# A minibinder against a HIRAN domain-containing protein

The target is a HIRAN domain-containing protein from an unclassified Candidatus Arthromitus, and the sequence used may cover just one domain of it.

Target sequence: MHDIYTAIIQTGFNKSKRILNLGEEVILLKEPENNYDSEAISCVVPSVGKIGYVINNFRTLPIGCFSAGRIYDMFKVGIFAETKFIVNNISILKLNLESRNILNDIYKSSFSNLF

Starting binder, 71 residues: MSFSFLFGPLETQKKLAKKLLKKLEKLAKRKKSKIKPSDIKQLKKDLKKAKSSQEAFDVIFRIMKLMLKDQ

Predicted starting complex, target first:
């Protein structure tokens, strides 16, 4: 199995306050309610909240990384990823493919009696 | 489907975390489980102390990571 890398761009980036460290795990969550990009995938750090989005623009996408559109169908709700490289407001993440169903499974088991 | 429930009010997140902790405890009873009783004790302690949605979500995230590693 080949490793899959993607990249996020942090919104509201501040050089004086680093949010991510190498090896840190984050949550990539589909944002289907996003009116600006139907393939939007937000990046969430639990102790902080939403910090940015997976890049879906070929002009800013780092070489060797999958865009939001290319990873969108690899998971249902969300997926964990590990921070591998950080340059300013862009971070390269390795997808944890074993986690591709965990959020959906939790949602189904927690809300199975809705309707 | 919206997953905004992961960012909801503190009380809602504590209810979700309690449900997930019960599932984690069931997983911990399995013969080959790698989940230690100390992990569960610390998660319960941290959840009780959580004063913000972010703190509660951090507990939820840690539970999910333990569930993944125990697979």
């Amino acid at each position: 199995m080949h490793d899959i890398y993607t990249a996020i761009i942090q919104t509201g980036f501040n050089k004086s306050k680093r949010i991510l460290n190498l090896g840190e795990e984050v949550i990539l969550l589909k944002e289907p309610e996003n009116n600006y990009d139907s393939e939007a995938i937000s990046c969430v750090v639990p102790s902080v909240g939403k910090i940015g989005y997976v890049i879906n623009n070929f002009r800013t996408l780092p070489i060797g990384c999958f865009s939001a559109g290319r990873i969108y169908d690899m998971f249902k709700v969300g997926i964990f990823a590990e921070t591998k490289f950080i340059v300013n407001n862009i971070s390269i993440l390795k997808l944890n493919l074993e986690s591709r169903n965990i959020l959906n499974d939790i949602y189904k088991s927690s809300f199975s009696n809705l309707f | 489907m919206s997953f905004s429930f992961l960012f909801g009010p503190l009380e809602t997140q504590k209810k979700l975390a309690k449900k997930l902790l019960k599932k984690l405890e069931k997983l911990a009873k399995r013969k080959k489980s790698k989940i230690k009783p100390s992990d569960i004790k610390q998660l319960k302690k941290d959840l009780k102390k959580a004063k913000s949605s972010q703190e509660a979500f951090d507990v939820i995230f840690r539970i999910m990571k333990l569930m993944l590693k125990d697979q």

The target's site spans strands bearing I27, L29, V44 and F80, loops bearing P32, P46, S47 and V77, and a helical stretch from I102 to N113. The binder approaches with its N-terminal loop, helix 1 and helix 3. All structures and binding effects described here are computed, and none is measured.

Each step alters the working design, the best one so far, and is compared with it. Binder residues are identified by position, while names such as F80 belong to the target.

## Helix 3 and the N-terminal loop

Step 1 replaces M with F at position 67 and L with G at position 68, for which the model expects diminished binding. The leucine, in helix 3, rests against target F80, S99 and I102, while the methionine only grazes I102. The variant cannot be placed reliably, so its contacts are unknown. Glycine removes a nonpolar side chain and favors helices poorly, which may contribute. Neither replacement is kept.

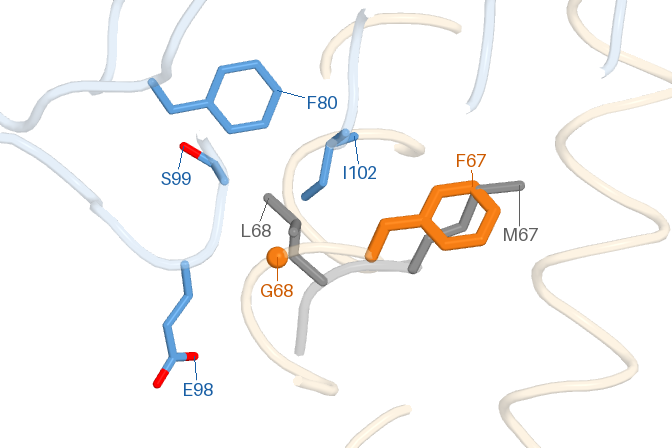
M to F at position 67 and L to G at position 68 near target F80, S99 and I102, with old side chains gray, new ones orange and target residues blue. Here and below, any dashes link polar atoms that lie close in one sampled model; the text goes by what most predictions agree on, which may be fewer bonds.

Step 2 makes F to Y at position 3 and Q to N at position 54, and the predicted grip is far tighter than before. In the loop, phenylalanine meets only target V77, whereas tyrosine also reaches L29, K30, P32 and Y107. In helix 3, asparagine preserves the S47 contact and adds a hydrogen bond to the V48 backbone. Either gain could offset the loss of contacts from position 1 to Y107 and position 23 to S109. Both replacements enter the working design.

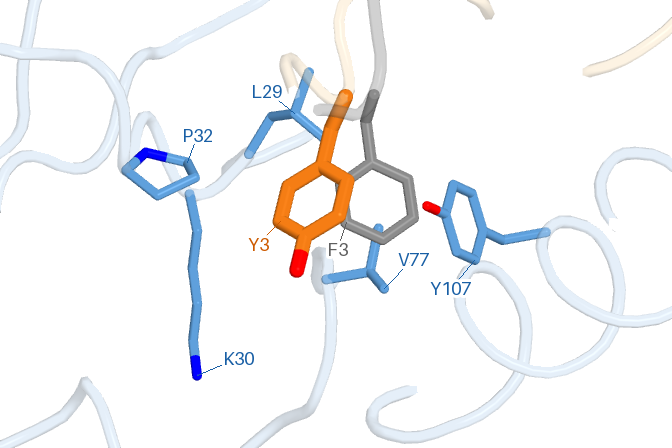
F to Y at position 3, with target L29, K30, P32, V77 and Y107.

Step 3 assesses F to D at position 7 and F to K at position 57; the binder is predicted to fall far short of the working design. Position 7 gives up target L29 and V44 and finds no stable partner, while position 57 retains P46 but loses I27. Charged groups probably suit these nonpolar surfaces poorly. The pair is discarded.

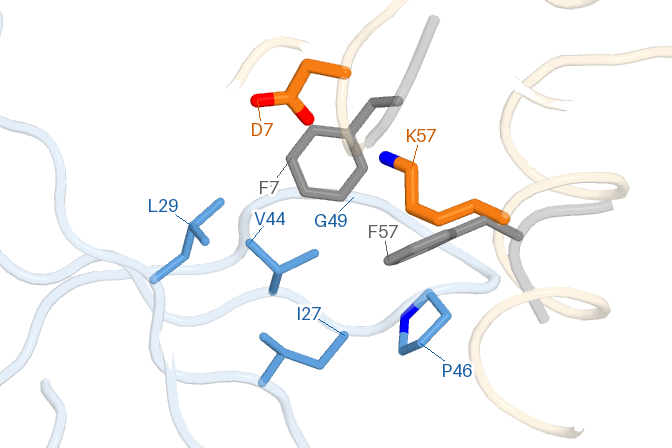
F to D at position 7 and F to K at position 57, with target I27, L29, V44 and P46.

Given L to M at position 6 and L to P at position 16 in step 4, the model expects weaker binding. Methionine meets target L29 and L103 just as leucine does. Proline trades I106 for S110 and F111 and, lacking a backbone amide hydrogen, may disturb helix 1. Both leucines stay.

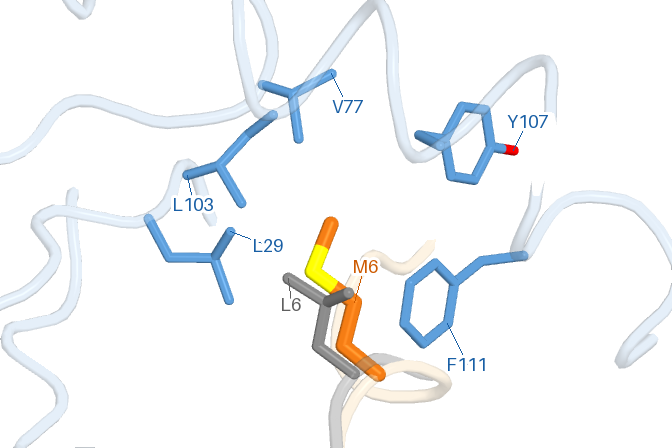
L to M at position 6, with target L29, L103 and Y107.

Step 5 introduces M to W at position 1 and F to Y at position 7, loosening the modelled grip. Methionine merely brushes target P32 and E33, whereas tryptophan lies against V77 and Y107. Tyrosine keeps V44 but loses L29. Its hydroxyl may be unwelcome on this nonpolar patch, or the tryptophan may crowd the loop. Neither is retained.

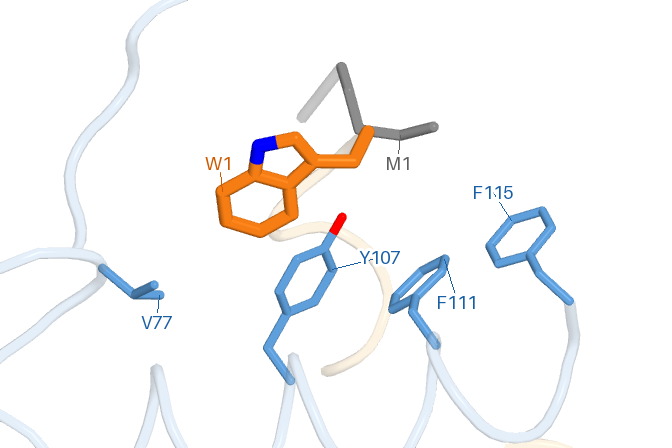
M to W at position 1, with target V77, Y107 and F111.

## Helix 3 along the target's strands and loops

In step 6, with F to L at position 57 and D to E at position 58, the binder outperforms the working design in the prediction. Leucine holds target P46 while releasing I27, so the aromatic ring appears dispensable. Glutamate, one methylene longer than aspartate, turns a glancing contact with P46 into packing. The two may cover the proline better together, and both are carried forward.

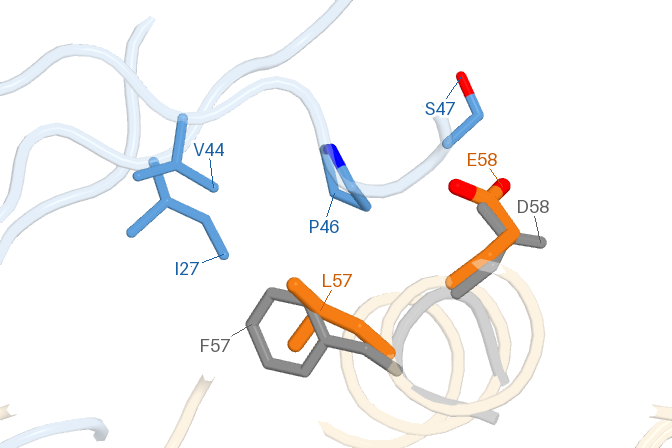
F to L at position 57 and D to E at position 58, with target I27, P46 and S47.

For step 7, N to L at position 54 and L to V at position 57, the model expects diminished binding. Leucine still touches target S47 and V48, but its side chain cannot form asparagine's hydrogen bond to the V48 backbone. Valine still meets P46, though it is shorter and less suited to a helix. Either difference could outweigh new contacts from position 2 to E33 and position 16 to I106. The working design stands.

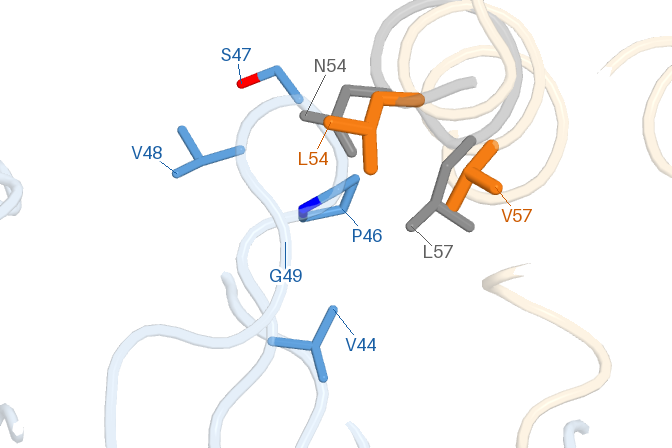
N to L at position 54 and L to V at position 57, with target P46, S47 and V48.

The step 8 variant, with M to I at position 64 and K to N at position 65, has a far looser predicted grip. Methionine reaches target F80, I102, L103 and I106, and the branched isoleucine misses L103. Lysine packs against F80 and forms a salt bridge with E25, whereas asparagine offers only a hydrogen bond to E25. Position 54 also loses its bond to V48. Long, flexible side chains seem to fit here, and both originals remain.

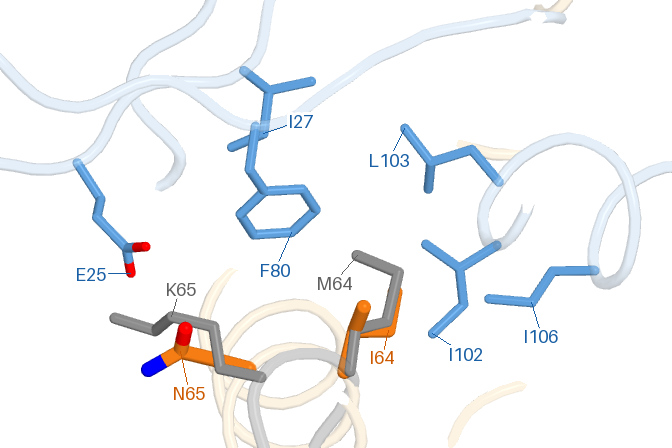
M to I at position 64 and K to N at position 65, with target E25, F80, I102, L103 and I106.

## The N-terminal loop and helix 1

Step 9 assesses M to Q at position 1 and L to V at position 20; the binder is computed to outperform the working design. Where methionine skims target E33, glutamine rests on P32 and hydrogen-bonds to Y107. Valine maintains leucine's contact with I106, which position 5 now reaches too. The amide may help secure the start of the chain, although its effect is not separated from the valine's. Both replacements are adopted.

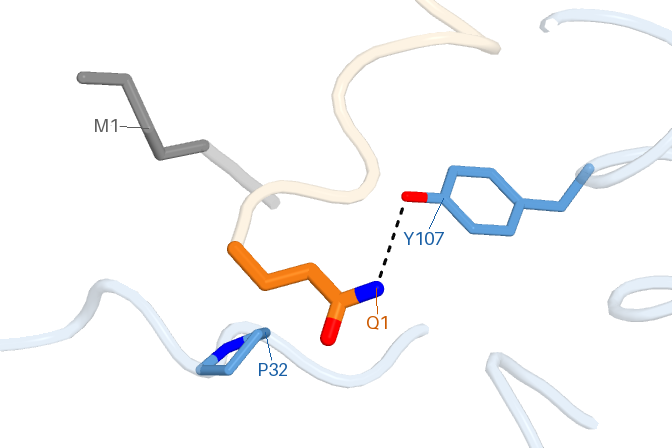
M to Q at position 1, with target P32 and Y107 and the old binder laid onto the new pose.

Given K to H at position 19 and K to M at position 23 in step 10, the model expects essentially unaltered binding. Histidine extends position 19 from target N113 to S109 and S110, hydrogen-bonding to S109. Methionine exchanges position 23's own bond to S109 for packing against I106. Position 67 gains I102, while position 5 loses V77 and I106. These shifts may cancel, and the lysines stay.

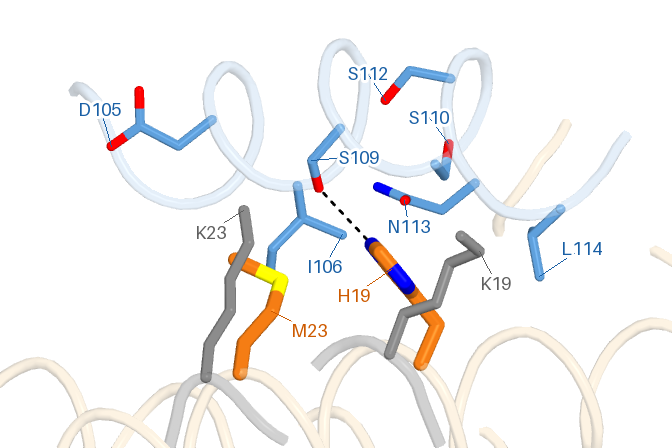
K to H at position 19 and K to M at position 23, with target I106, S109, S110 and N113.

Step 11 combines F to L at position 7 with K to H at position 19, leaving the predicted grip about as tight as before. Leucine keeps target V44 without L29, so losing L29 alone is unlikely to explain steps 3 and 5. Histidine again bonds to S109 and touches S110, this time leaving N113. The pair is not adopted.

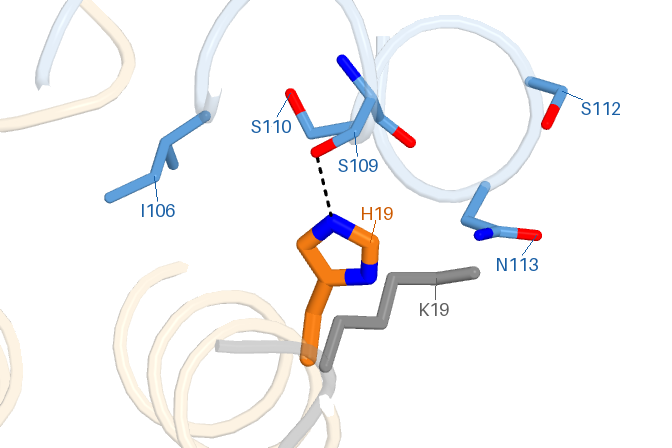
K to H at position 19, with target S109, S110 and N113.

In step 12, F to L at position 7 and K to M at position 23 yield a binder predicted to perform like the working design. Leucine again meets only target V44, and methionine lies against I106 and S109 without the lysine's hydrogen bond. A smaller nonpolar residue thus seems tolerable at position 7. Neither replacement is kept.

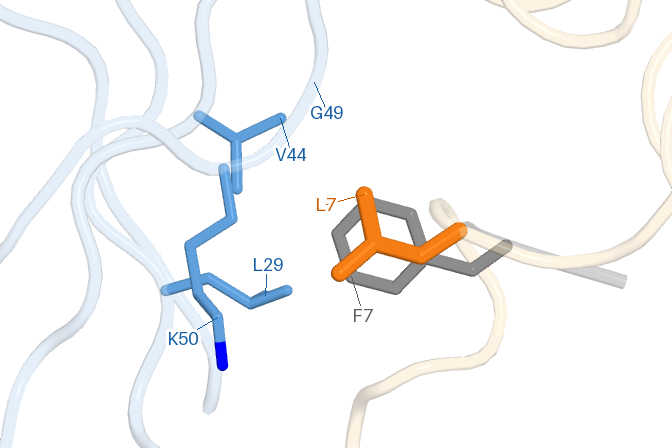
F to L at position 7, with target L29 and V44.

With K to M at position 23 and L to R at position 27 in step 13, expected binding is much the same. Methionine leaves the S109 bond for packing against target D105 and I106. Neither leucine nor arginine engages the target consistently, which may explain why the added charge is tolerated. The working design is unchanged.

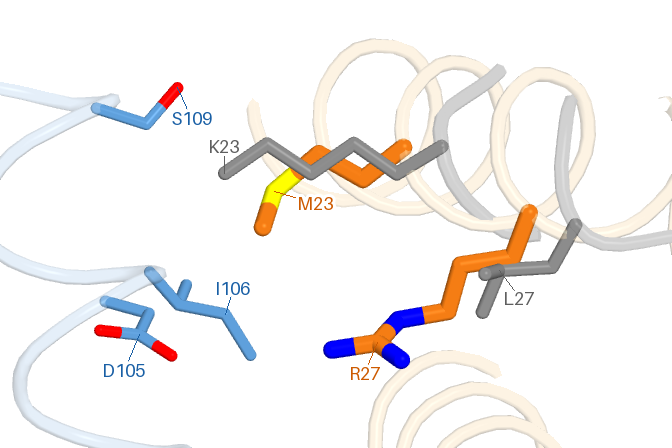
K to M at position 23 and L to R at position 27, with target D105, I106 and S109.

Step 14 pairs T to Q at position 12 with K to M at position 23, and the modelled grip is neither appreciably tighter nor looser. Position 12 has no lasting target contact in either form, and methionine again swaps S109 for I106. Its similar result with different partners suggests that polar bonding and nonpolar packing serve about equally at position 23. This pair is also set aside.

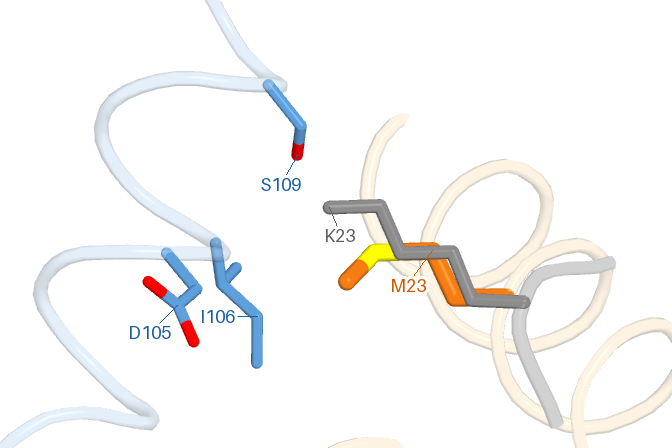
K to M at position 23, with target D105, I106 and S109.

## Contacts around Y107, N113 and F80

Step 15 assesses F to W at position 5 and E to I at position 58; the binder is predicted to underperform the working design by a wide margin. Tryptophan keeps target I106 and Y107 and gains L103 and F111, but leaves V77. Meanwhile position 3 loses Y107 and position 6 loses I27, suggesting that the larger ring displaces its neighbors. Isoleucine adds S47 to glutamate's P46 contact but removes a charge, and could share responsibility. Both are dropped.

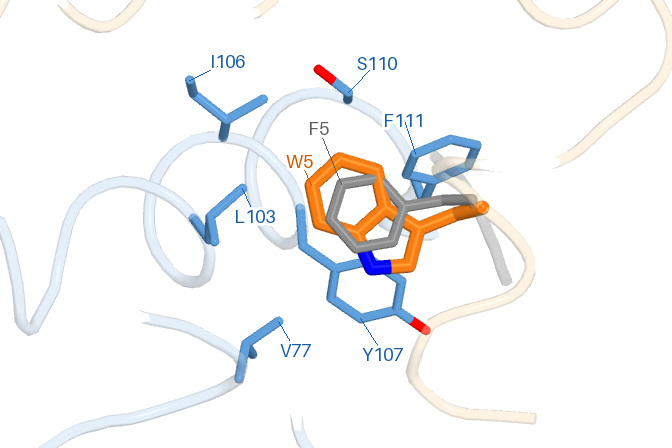
F to W at position 5, with target V77, L103, I106, Y107 and F111.

Given K to T at position 19 and M to Y at position 67 in step 16, the model expects diminished binding. Threonine loses target N113 and finds no substitute, perhaps because it lacks the reach of lysine or histidine. Tyrosine packs against I102, which methionine only grazes, while position 5 loses I106. Neither replacement is retained.

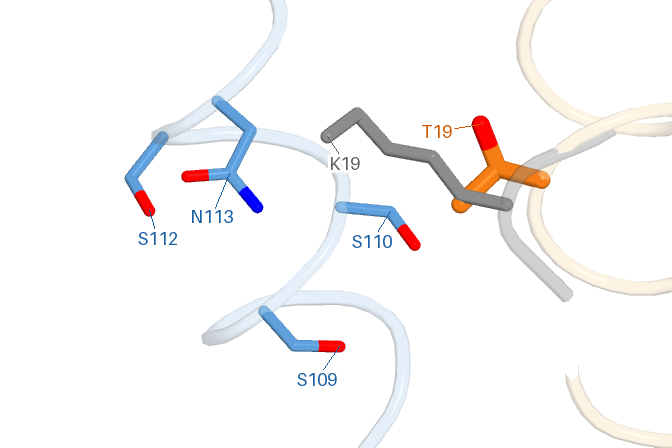
K to T at position 19, with target S109, S110 and N113.

Step 17 makes L to T at position 16 and K to W at position 65, and the predicted grip is far looser. Threonine abandons target I106 and barely reaches F115. Tryptophan adds I27 and P46 to lysine's F80 contact, but the binder shifts, and positions 3, 5 and 6 lose L29, V77 and I27, respectively. Extra bulk or the lost leucine may unseat the loop. The pair is discarded.

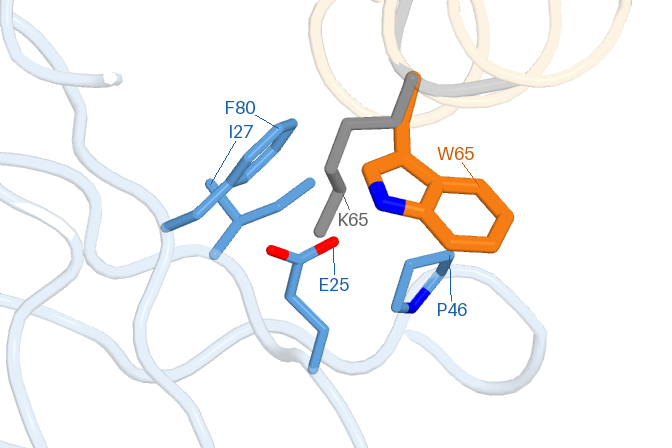
K to W at position 65, with target E25, I27, P46 and F80 and the old binder laid onto the new pose.

## The assembled interface

The best design overall comes from step 9 and carries the replacements of steps 2, 6 and 9. Its interface is modelled with confidence, and its predicted binding is far better than that of the starting binder.

Final binder: QSYSFLFGPLETQKKLAKKVLKKLEKLAKRKKSKIKPSDIKQLKKDLKKAKSSNEALEVIFRIMKLMLKDQ

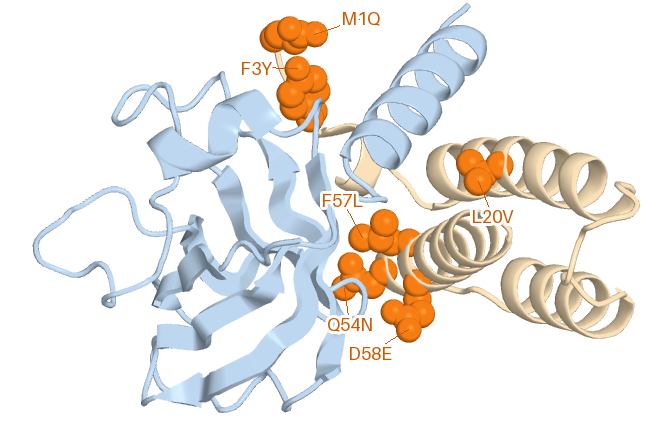
The whole final complex, with the target pale blue, the binder pale orange and side chains that differ from the start shown as orange spheres.

Because the replacements come in pairs, preferences at single positions remain inferences. In the binder's loop, the predictions favor glutamine at position 1 bonding to target Y107, tyrosine at 3 spanning L29, P32, V77 and Y107, and nonpolar residues at 5, 6 and 7. Phenylalanine suits position 5, leucine suits 6, and either serves at 7.

In helix 1, they favor leucine at 16 and valine at 20 against target I106, with lysine or histidine at 19 and lysine or methionine at 23. In helix 3, they favor asparagine at 54 beside S47, and leucine at 57 with glutamate at 58 over P46. The nonpolar surface around F80 is covered by phenylalanine at 61 (never varied), methionine at 64, lysine at 65 and leucine at 68.

The predictions disfavor variants with charges at positions 7 and 57, proline at 16 or glycine at 68, shorter side chains at 19 or 65, aromatic rings at 67, or tryptophan at 1, 5 or 65. They favor side chains that fit while leaving neighboring contacts in place over those that simply touch more of the target.